Biochemist: Which surface of the target, arrestin domain-containing protein 3-like from Acanthomorphata, does this minibinder cover?

The target sequence is MPSVRKFALHYDVLNGQGTFSEGDTITGNVRLSLERPTRVMCVAVKVKGDADVQWTERAGNEDKCYSEHKRFFGFKKHLIPEKSKDTLLSEGTHRYNFRFQIPPGNLPSSFQGKHGKIVYLLEAKLSRSWKMDRKVIKELKFVSKSIPNIRPLMLSSKQFPPLEKWRLRPKANTY

The starting binder is MTEKEIELLKQLANLMKYAENQGIEIEPIGDIDPDYSKGNASERDIKMVYILFSDIIEQLEKLEKQ

Predicted complex (target, then binder):
């Protein structure tokens, strides 16, 4: 019989929509339920925000695939004090609280597109010797506080210009 | 205008604001093109924003055709 009955991750919501924003504090707990005394190497929780995009470009007769990745933030906490040896945990339910602070700067909202995505994750990990890691992942819905007035976009929404009619470039430096 | 269109417009506005804060300028193509090699933003950051921007525009275009 497996010694680990349950490995669960829970986080507290801050509003009725279950969203987070810049500067919010994420709190929650990790629960580990054991059928018998078990040696554990690590119980950890992390939070991260990433953008990942992929695209192709035609070069002669070939399509070349490219990708880019950007980490907006990443924080990790060990919920069992780190030691040089495994920690022996008793039978029963172990509960570990955690707290993370989302950075206060401007961050992009969660998004899923065809070629790119912006994803915020909360992950708990259980590691034991000679066992596969157990992981629980929760996606966080992130809504930035930096949402400008969309009225001009709404007035032009009858038909948006095609993608090729847009340009992105570095801003000029200012003195 | 549907709720989905409004949400996509909010995502677009947020991405444009994020890009501005990263030193990236997003604009429709006009008659005069400034030299963009003089900005602070990296080409990799610009490409990432471009792909995300294009994904949002594509979703908006599909909704307009329905």
């Amino acid at each position: 019989m497996p010694s680990v009955r349950k490995f669960a991750l829970h986080y507290d919501v801050l509003n009725g929509q279950g969203t987070f924003s810049e500067g919010d504090t994420i709190t929650g707990n990790v629960r580990l339920s054991l059928e018998r005394p078990t040696r554990v190497m690590c119980v950890a929780v992390k939070v991260k925000g990433d953008a990942d995009v992929q695209w192709t470009e035609r070069a002669g007769n070939e399509d070349k695939c490219y990708s880019e990745h950007k980490r907006f933030f990443g924080f990790k906490k060990h919920l069992i004090p780190e030691k040089s040896k495994d920690t022996l945990l008793s039978e029963g339910t172990h509960r570990y609280n955690f707290r993370f602070q989302i950075p206060p700067g401007n961050l992009p909202s969660s998004f899923q597109g065809k070629h790119g995505k912006i994803v915020y994750l909360l992950e708990a990990k259980l590691s034991r010797s000679w066992k596969m890691d157990r992981k629980v992942i929760k996606e966080l819905k992130f809504v930035s506080k930096s949402i400008p007035n969309i009225r001009p976009l709404m007035l032009s929404s009858k038909q948006f210009p095609p993608l090729e009619k847009w340009r992105l470039r570095p801003k000029a430096n200012t003195y | 205008m549907t709720e989905k269109e409004i949400e996509l417009l909010k995502q677009l506005a947020n991405l444009m604001k994020y890009a501005e804060n990263q030193g990236i300028e997003i604009e429709p193509i006009g008659d005069i093109d400034p030299d963009y090699s003089k900005g602070n933003a990296s080409e990799r950051d610009i490409k990432m924003v471009y792909i995300l921007f294009s994904d949002i525009i594509e979703q908006l275009e599909k909704l307009e055709k329905q």

Structural biologist: Its two helices cover a patch of target strands and loops, while its short strand pairs with an extended stretch near the target's C-terminus. Every structure and effect here is computed rather than measured, with outcomes drawn from comparing predicted interfaces.

Biochemist: Call the best design so far the parent. What do Q59A and L60N, in the second helix, do?

Structural biologist: They are expected to hurt, so the parent stays. Ala59 cannot make Gln59's hydrogen bond to the backbone of target Gln112. Asn60 still meets target Phe160, but an amide suits that ring less well than leucine does. Either change could be responsible.

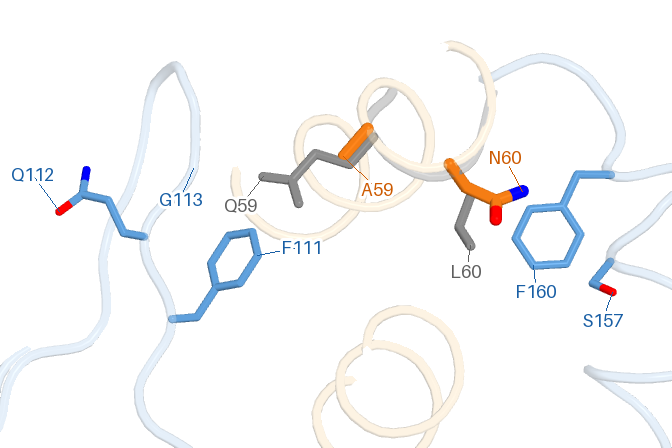
Q59A and L60N near target Gln112 and Phe160, with old side chains gray, new ones orange and target residues blue. In every panel, a dashed line is a polar contact in that particular model; the description keeps to bonds found in a majority of the models.

Biochemist: What about A13R in the first helix, with D33T in a loop?

Structural biologist: This variant is also expected to hurt and is dropped. Ala13 sits against target Pro148, whereas arginine only grazes Ile147 and Ile150, and binder Lys10 loses its packing on both. Thr33 gives up a salt bridge to target Arg167. Poor fit and lost charge pairing are both plausible causes.

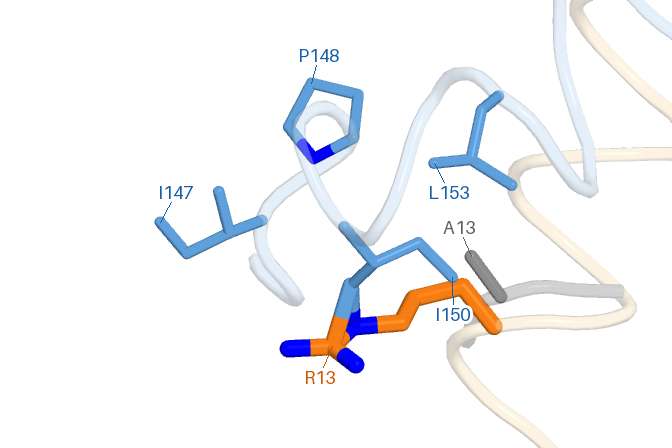
A13R beside target Ile147, Pro148 and Ile150.

Biochemist: And E27N in the strand, with K38E in a loop?

Structural biologist: Together they are expected to help, and this variant becomes the parent. Asn27 keeps the backbone pairing with target Arg167 but loses a salt bridge to Arg169. Glu38's backbone hydrogen-bonds to target Asn173, which lysine only brushes. Neither change can take the credit alone.

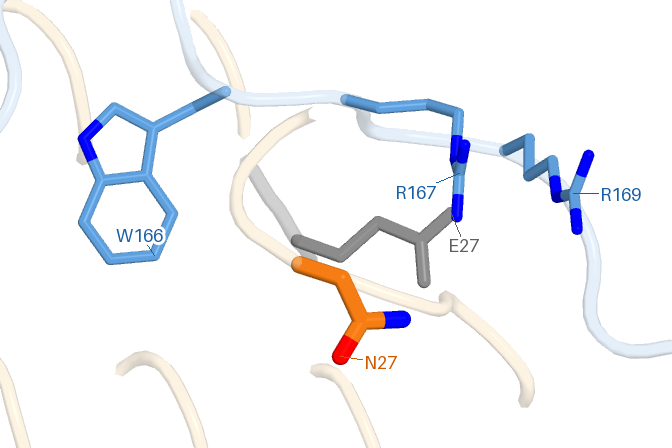
E27N alongside target Trp166, Arg167 and Arg169.

Biochemist: How does N14S, in the first helix, fare?

Structural biologist: It is expected to help and is carried forward. Asn14 spreads its hydrogen bonds across target Ser109, Ser144 and Ser146, while serine bonds to both backbone and side chain of Ser109. Binder Glu7 gains a salt bridge to target Lys141, though binder Gln22 loses its bond to target Lys70. The shorter side chain may let the helix settle better against these loops.

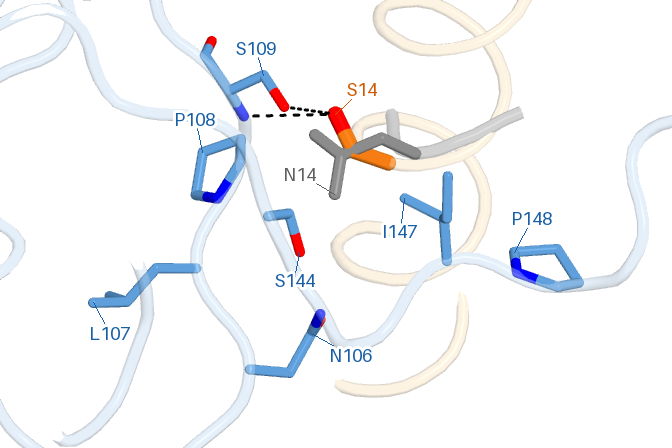
N14S among target Pro108, Ser109 and Ser144.

Biochemist: What happens with Q11M and Y18M in that helix?

Structural biologist: They are expected to hurt badly, and neither is kept. The methionines retain packing, Met11 on target Phe111 and Met18 on target Phe72 and Pro108. However, Gln11's hydrogen bond to the target Ser110 backbone disappears, as does the bond from Tyr18's backbone to target Asn106. Losing those anchors, the aromatic ring, or both may explain it.

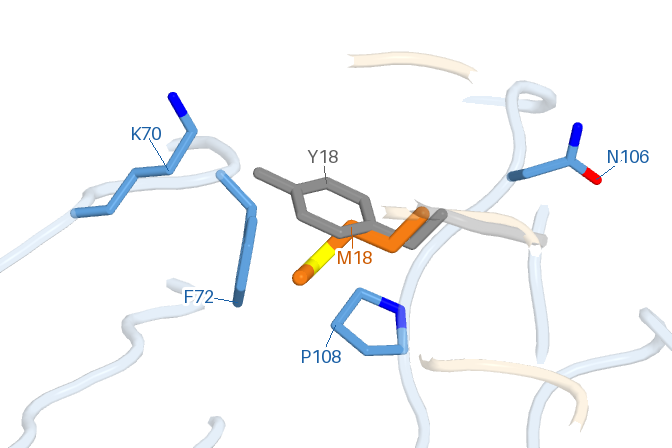
Y18M near target Phe72, Asn106 and Pro108.

Biochemist: What of I29A, just past the strand?

Structural biologist: No real difference is expected, so the parent stands. Alanine loses isoleucine's packing on target Trp166 and Arg167 but keeps its contact and backbone bond with Lys165, suggesting that the bulk is dispensable.

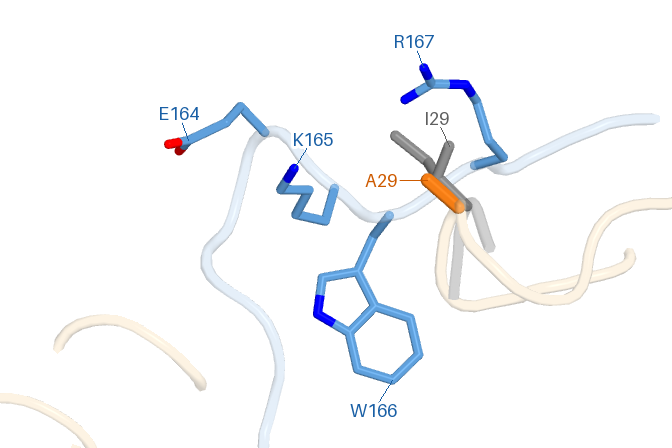
I29A beside target Lys165, Trp166 and Arg167.

Biochemist: And I46M with E64R, in the second helix?

Structural biologist: The pair is expected to be neutral and is not adopted. Met46 keeps isoleucine's contacts with target Leu168 and Pro170 and adds Arg169. Position 64 only skims the target with either charge, and binder Arg44 loses its salt bridge to target Glu68.

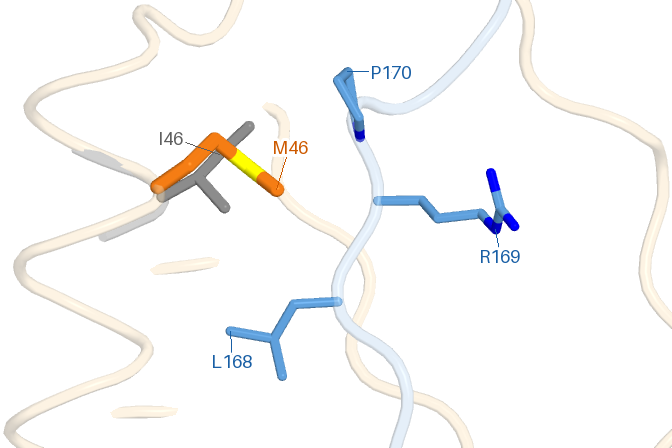
I46M against target Leu168, Arg169 and Pro170.

Biochemist: How about I29S with E64N?

Structural biologist: They are expected neither to help nor to hurt, leaving the parent in place. Ser29 loses isoleucine's packing and the backbone bond to target Lys165, while Asn64 gains a hydrogen bond to the target Ser157 backbone. These may cancel, or both may matter little.

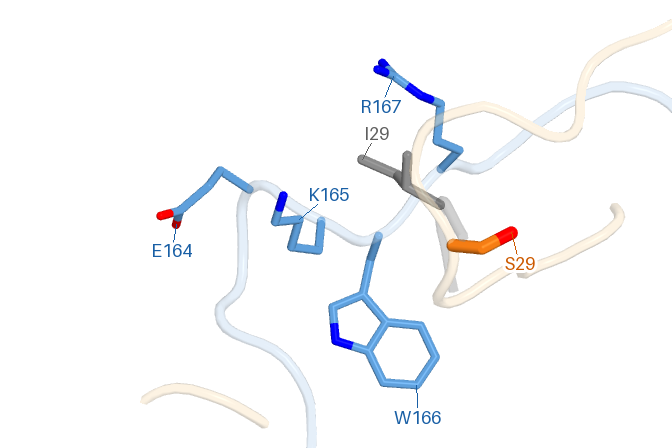
I29S near target Lys165 and Arg167.

Biochemist: What do K10H and S54T, one in each helix, do?

Structural biologist: Predicted binding holds level, so neither is retained. Histidine lies on target Ile147 and Ile150 as lysine does, and threonine takes over serine's contact with target Leu163.

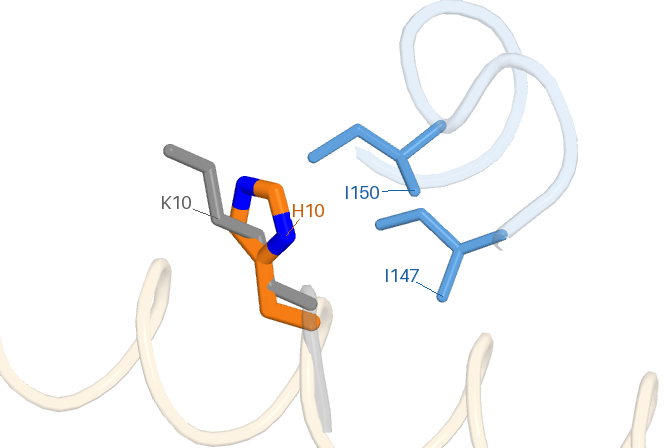
K10H against target Ile147 and Ile150.

Biochemist: Suppose E64R comes with M16R, in the first helix?

Structural biologist: The expected effect is negligible, and the parent remains. Arg16 reaches target Trp166, where methionine has no lasting contact, and Arg64 settles onto target Phe160. Losses elsewhere, including binder Glu7's salt bridge, may offset these gains.

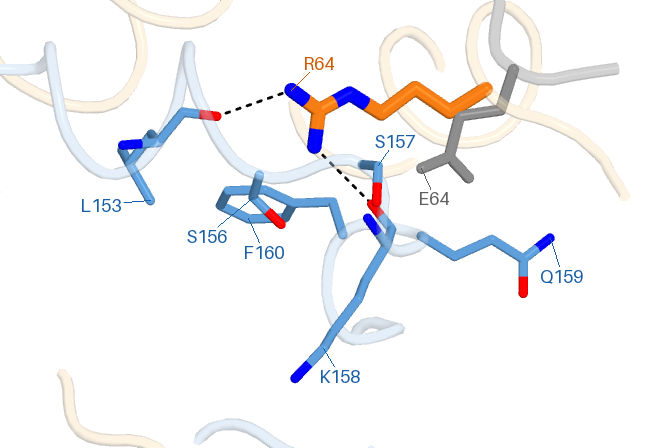
E64R near target Ser157 and Phe160.

Biochemist: And G23E, in the loop before the strand?

Structural biologist: It is expected to be neutral, so glycine stays. The hydrogen bond to target Lys171 runs between backbones, and glutamate makes it too.

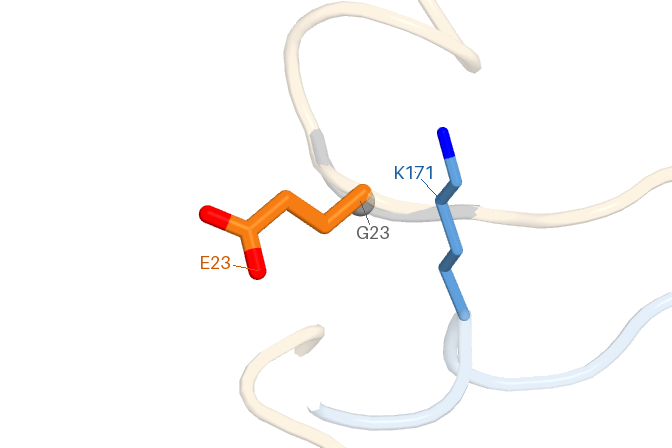
G23E beside target Lys171.

Biochemist: What about I29G with I46A?

Structural biologist: This variant is expected to match the parent, which is kept. Gly29 sheds its packing but holds the backbone bond to target Lys165. Ala46 trades target Leu168 and Pro170 for Arg169, while binder Ser42 picks up Pro170, perhaps compensating.

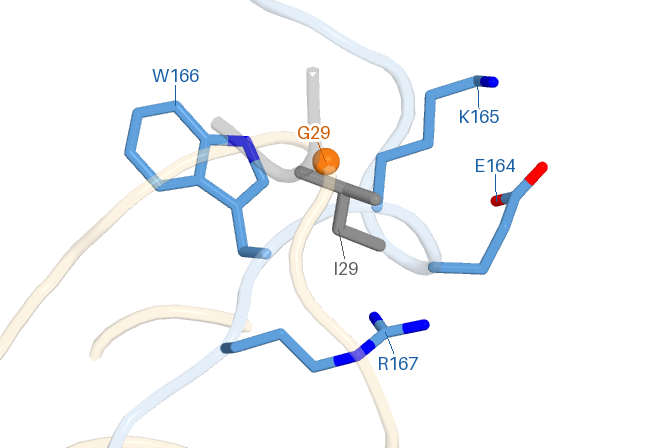
I29G alongside target Lys165, Trp166 and Arg167.

Biochemist: How do M1Y, at the N-terminus, and F53L, in the second helix, compare?

Structural biologist: Neither gain nor loss is expected, so they are set aside. Tyr1 keeps the contact with target Met154 and adds a bond to its backbone. Leu53 still touches target Trp166 and also reaches Leu168, while binder Ile29 loses its backbone pairing. A ring seems unnecessary at position 53.

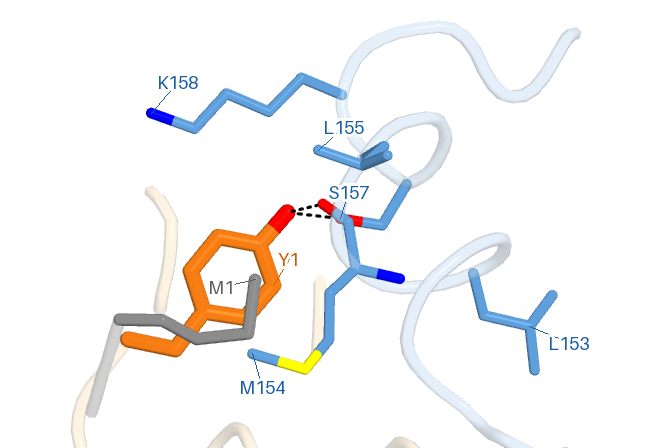
M1Y near target Leu153 and Met154.

Biochemist: And I26V, within the strand?

Structural biologist: Expected binding is about the same, and isoleucine stays. Valine, one carbon smaller, still covers target Trp166 and Leu168.

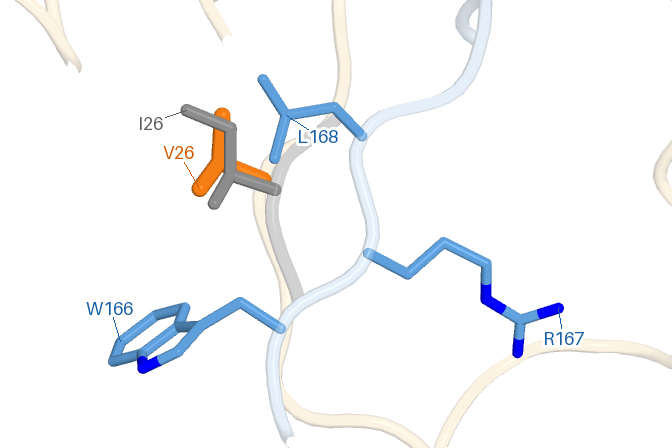
I26V against target Trp166 and Leu168.

Biochemist: What do Y18F and N21G, in the first helix, do?

Structural biologist: They are expected to make little difference and are not kept. Phe18 preserves the packing on target Phe72 and Pro108 and adds Lys70. Both positions lose hydrogen bonds to target Asn106. That suggests the double-methionine variant suffers more from losing the ring or Gln11's bond than from losing the Asn106 bond.

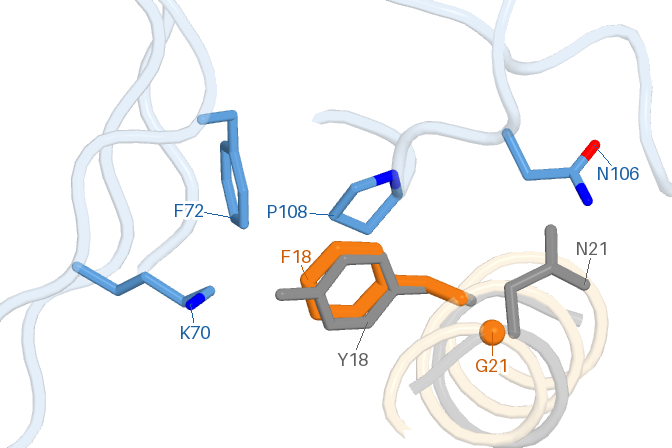
Y18F and N21G near target Lys70, Phe72, Asn106 and Pro108.

Biochemist: Which design is best overall?

Structural biologist: The one carrying N14S, E27N and K38E, which together are expected to help greatly relative to the start. Its interface is predicted with confidence.

Its sequence is MTEKEIELLKQLASLMKYAENQGIEINPIGDIDPDYSEGNASERDIKMVYILFSDIIEQLEKLEKQ

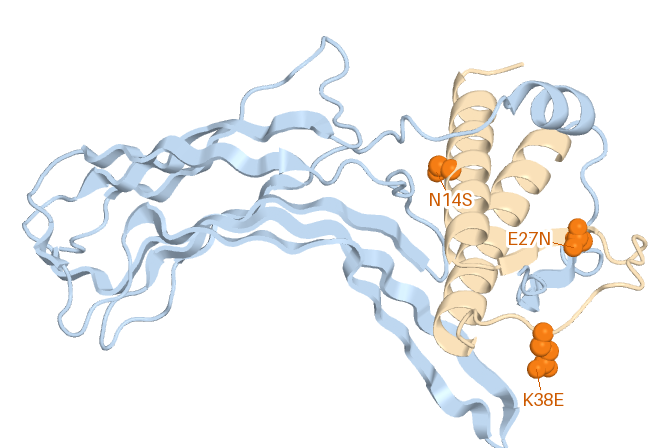
The whole final complex, with the target pale blue, the binder pale orange and the side chains of N14S, E27N and K38E as orange spheres.

Biochemist: So what does this target want from a binder?

Structural biologist: The predictions favor a small hydrogen-bonding residue at binder position 14, facing target Ser109, and Asn27 with Glu38 as a pair. They probably also favor Gln11 and an aromatic ring at 18. The binder strand pairs with target Arg167 and Arg169 through its backbone, while hydrophobic side chains at 26 and 53 cover target Trp166.

In the second helix, Met48, Ile51 and Leu52 pack around target Val53, Asp55 hydrogen-bonds to the target loop from Lys114 to Gly116, and Arg44, Asp45 and Lys47 form salt bridges. No variant changes these, so their importance is inferred from contacts alone.

Binder positions 29 and 46 tolerate smaller side chains, and extra contacts alone do not ensure a gain. The predictions disfavor methionines at 11 and 18, arginine at 13 combined with loss of Asp33, and replacing Gln59 and Leu60 with alanine and asparagine.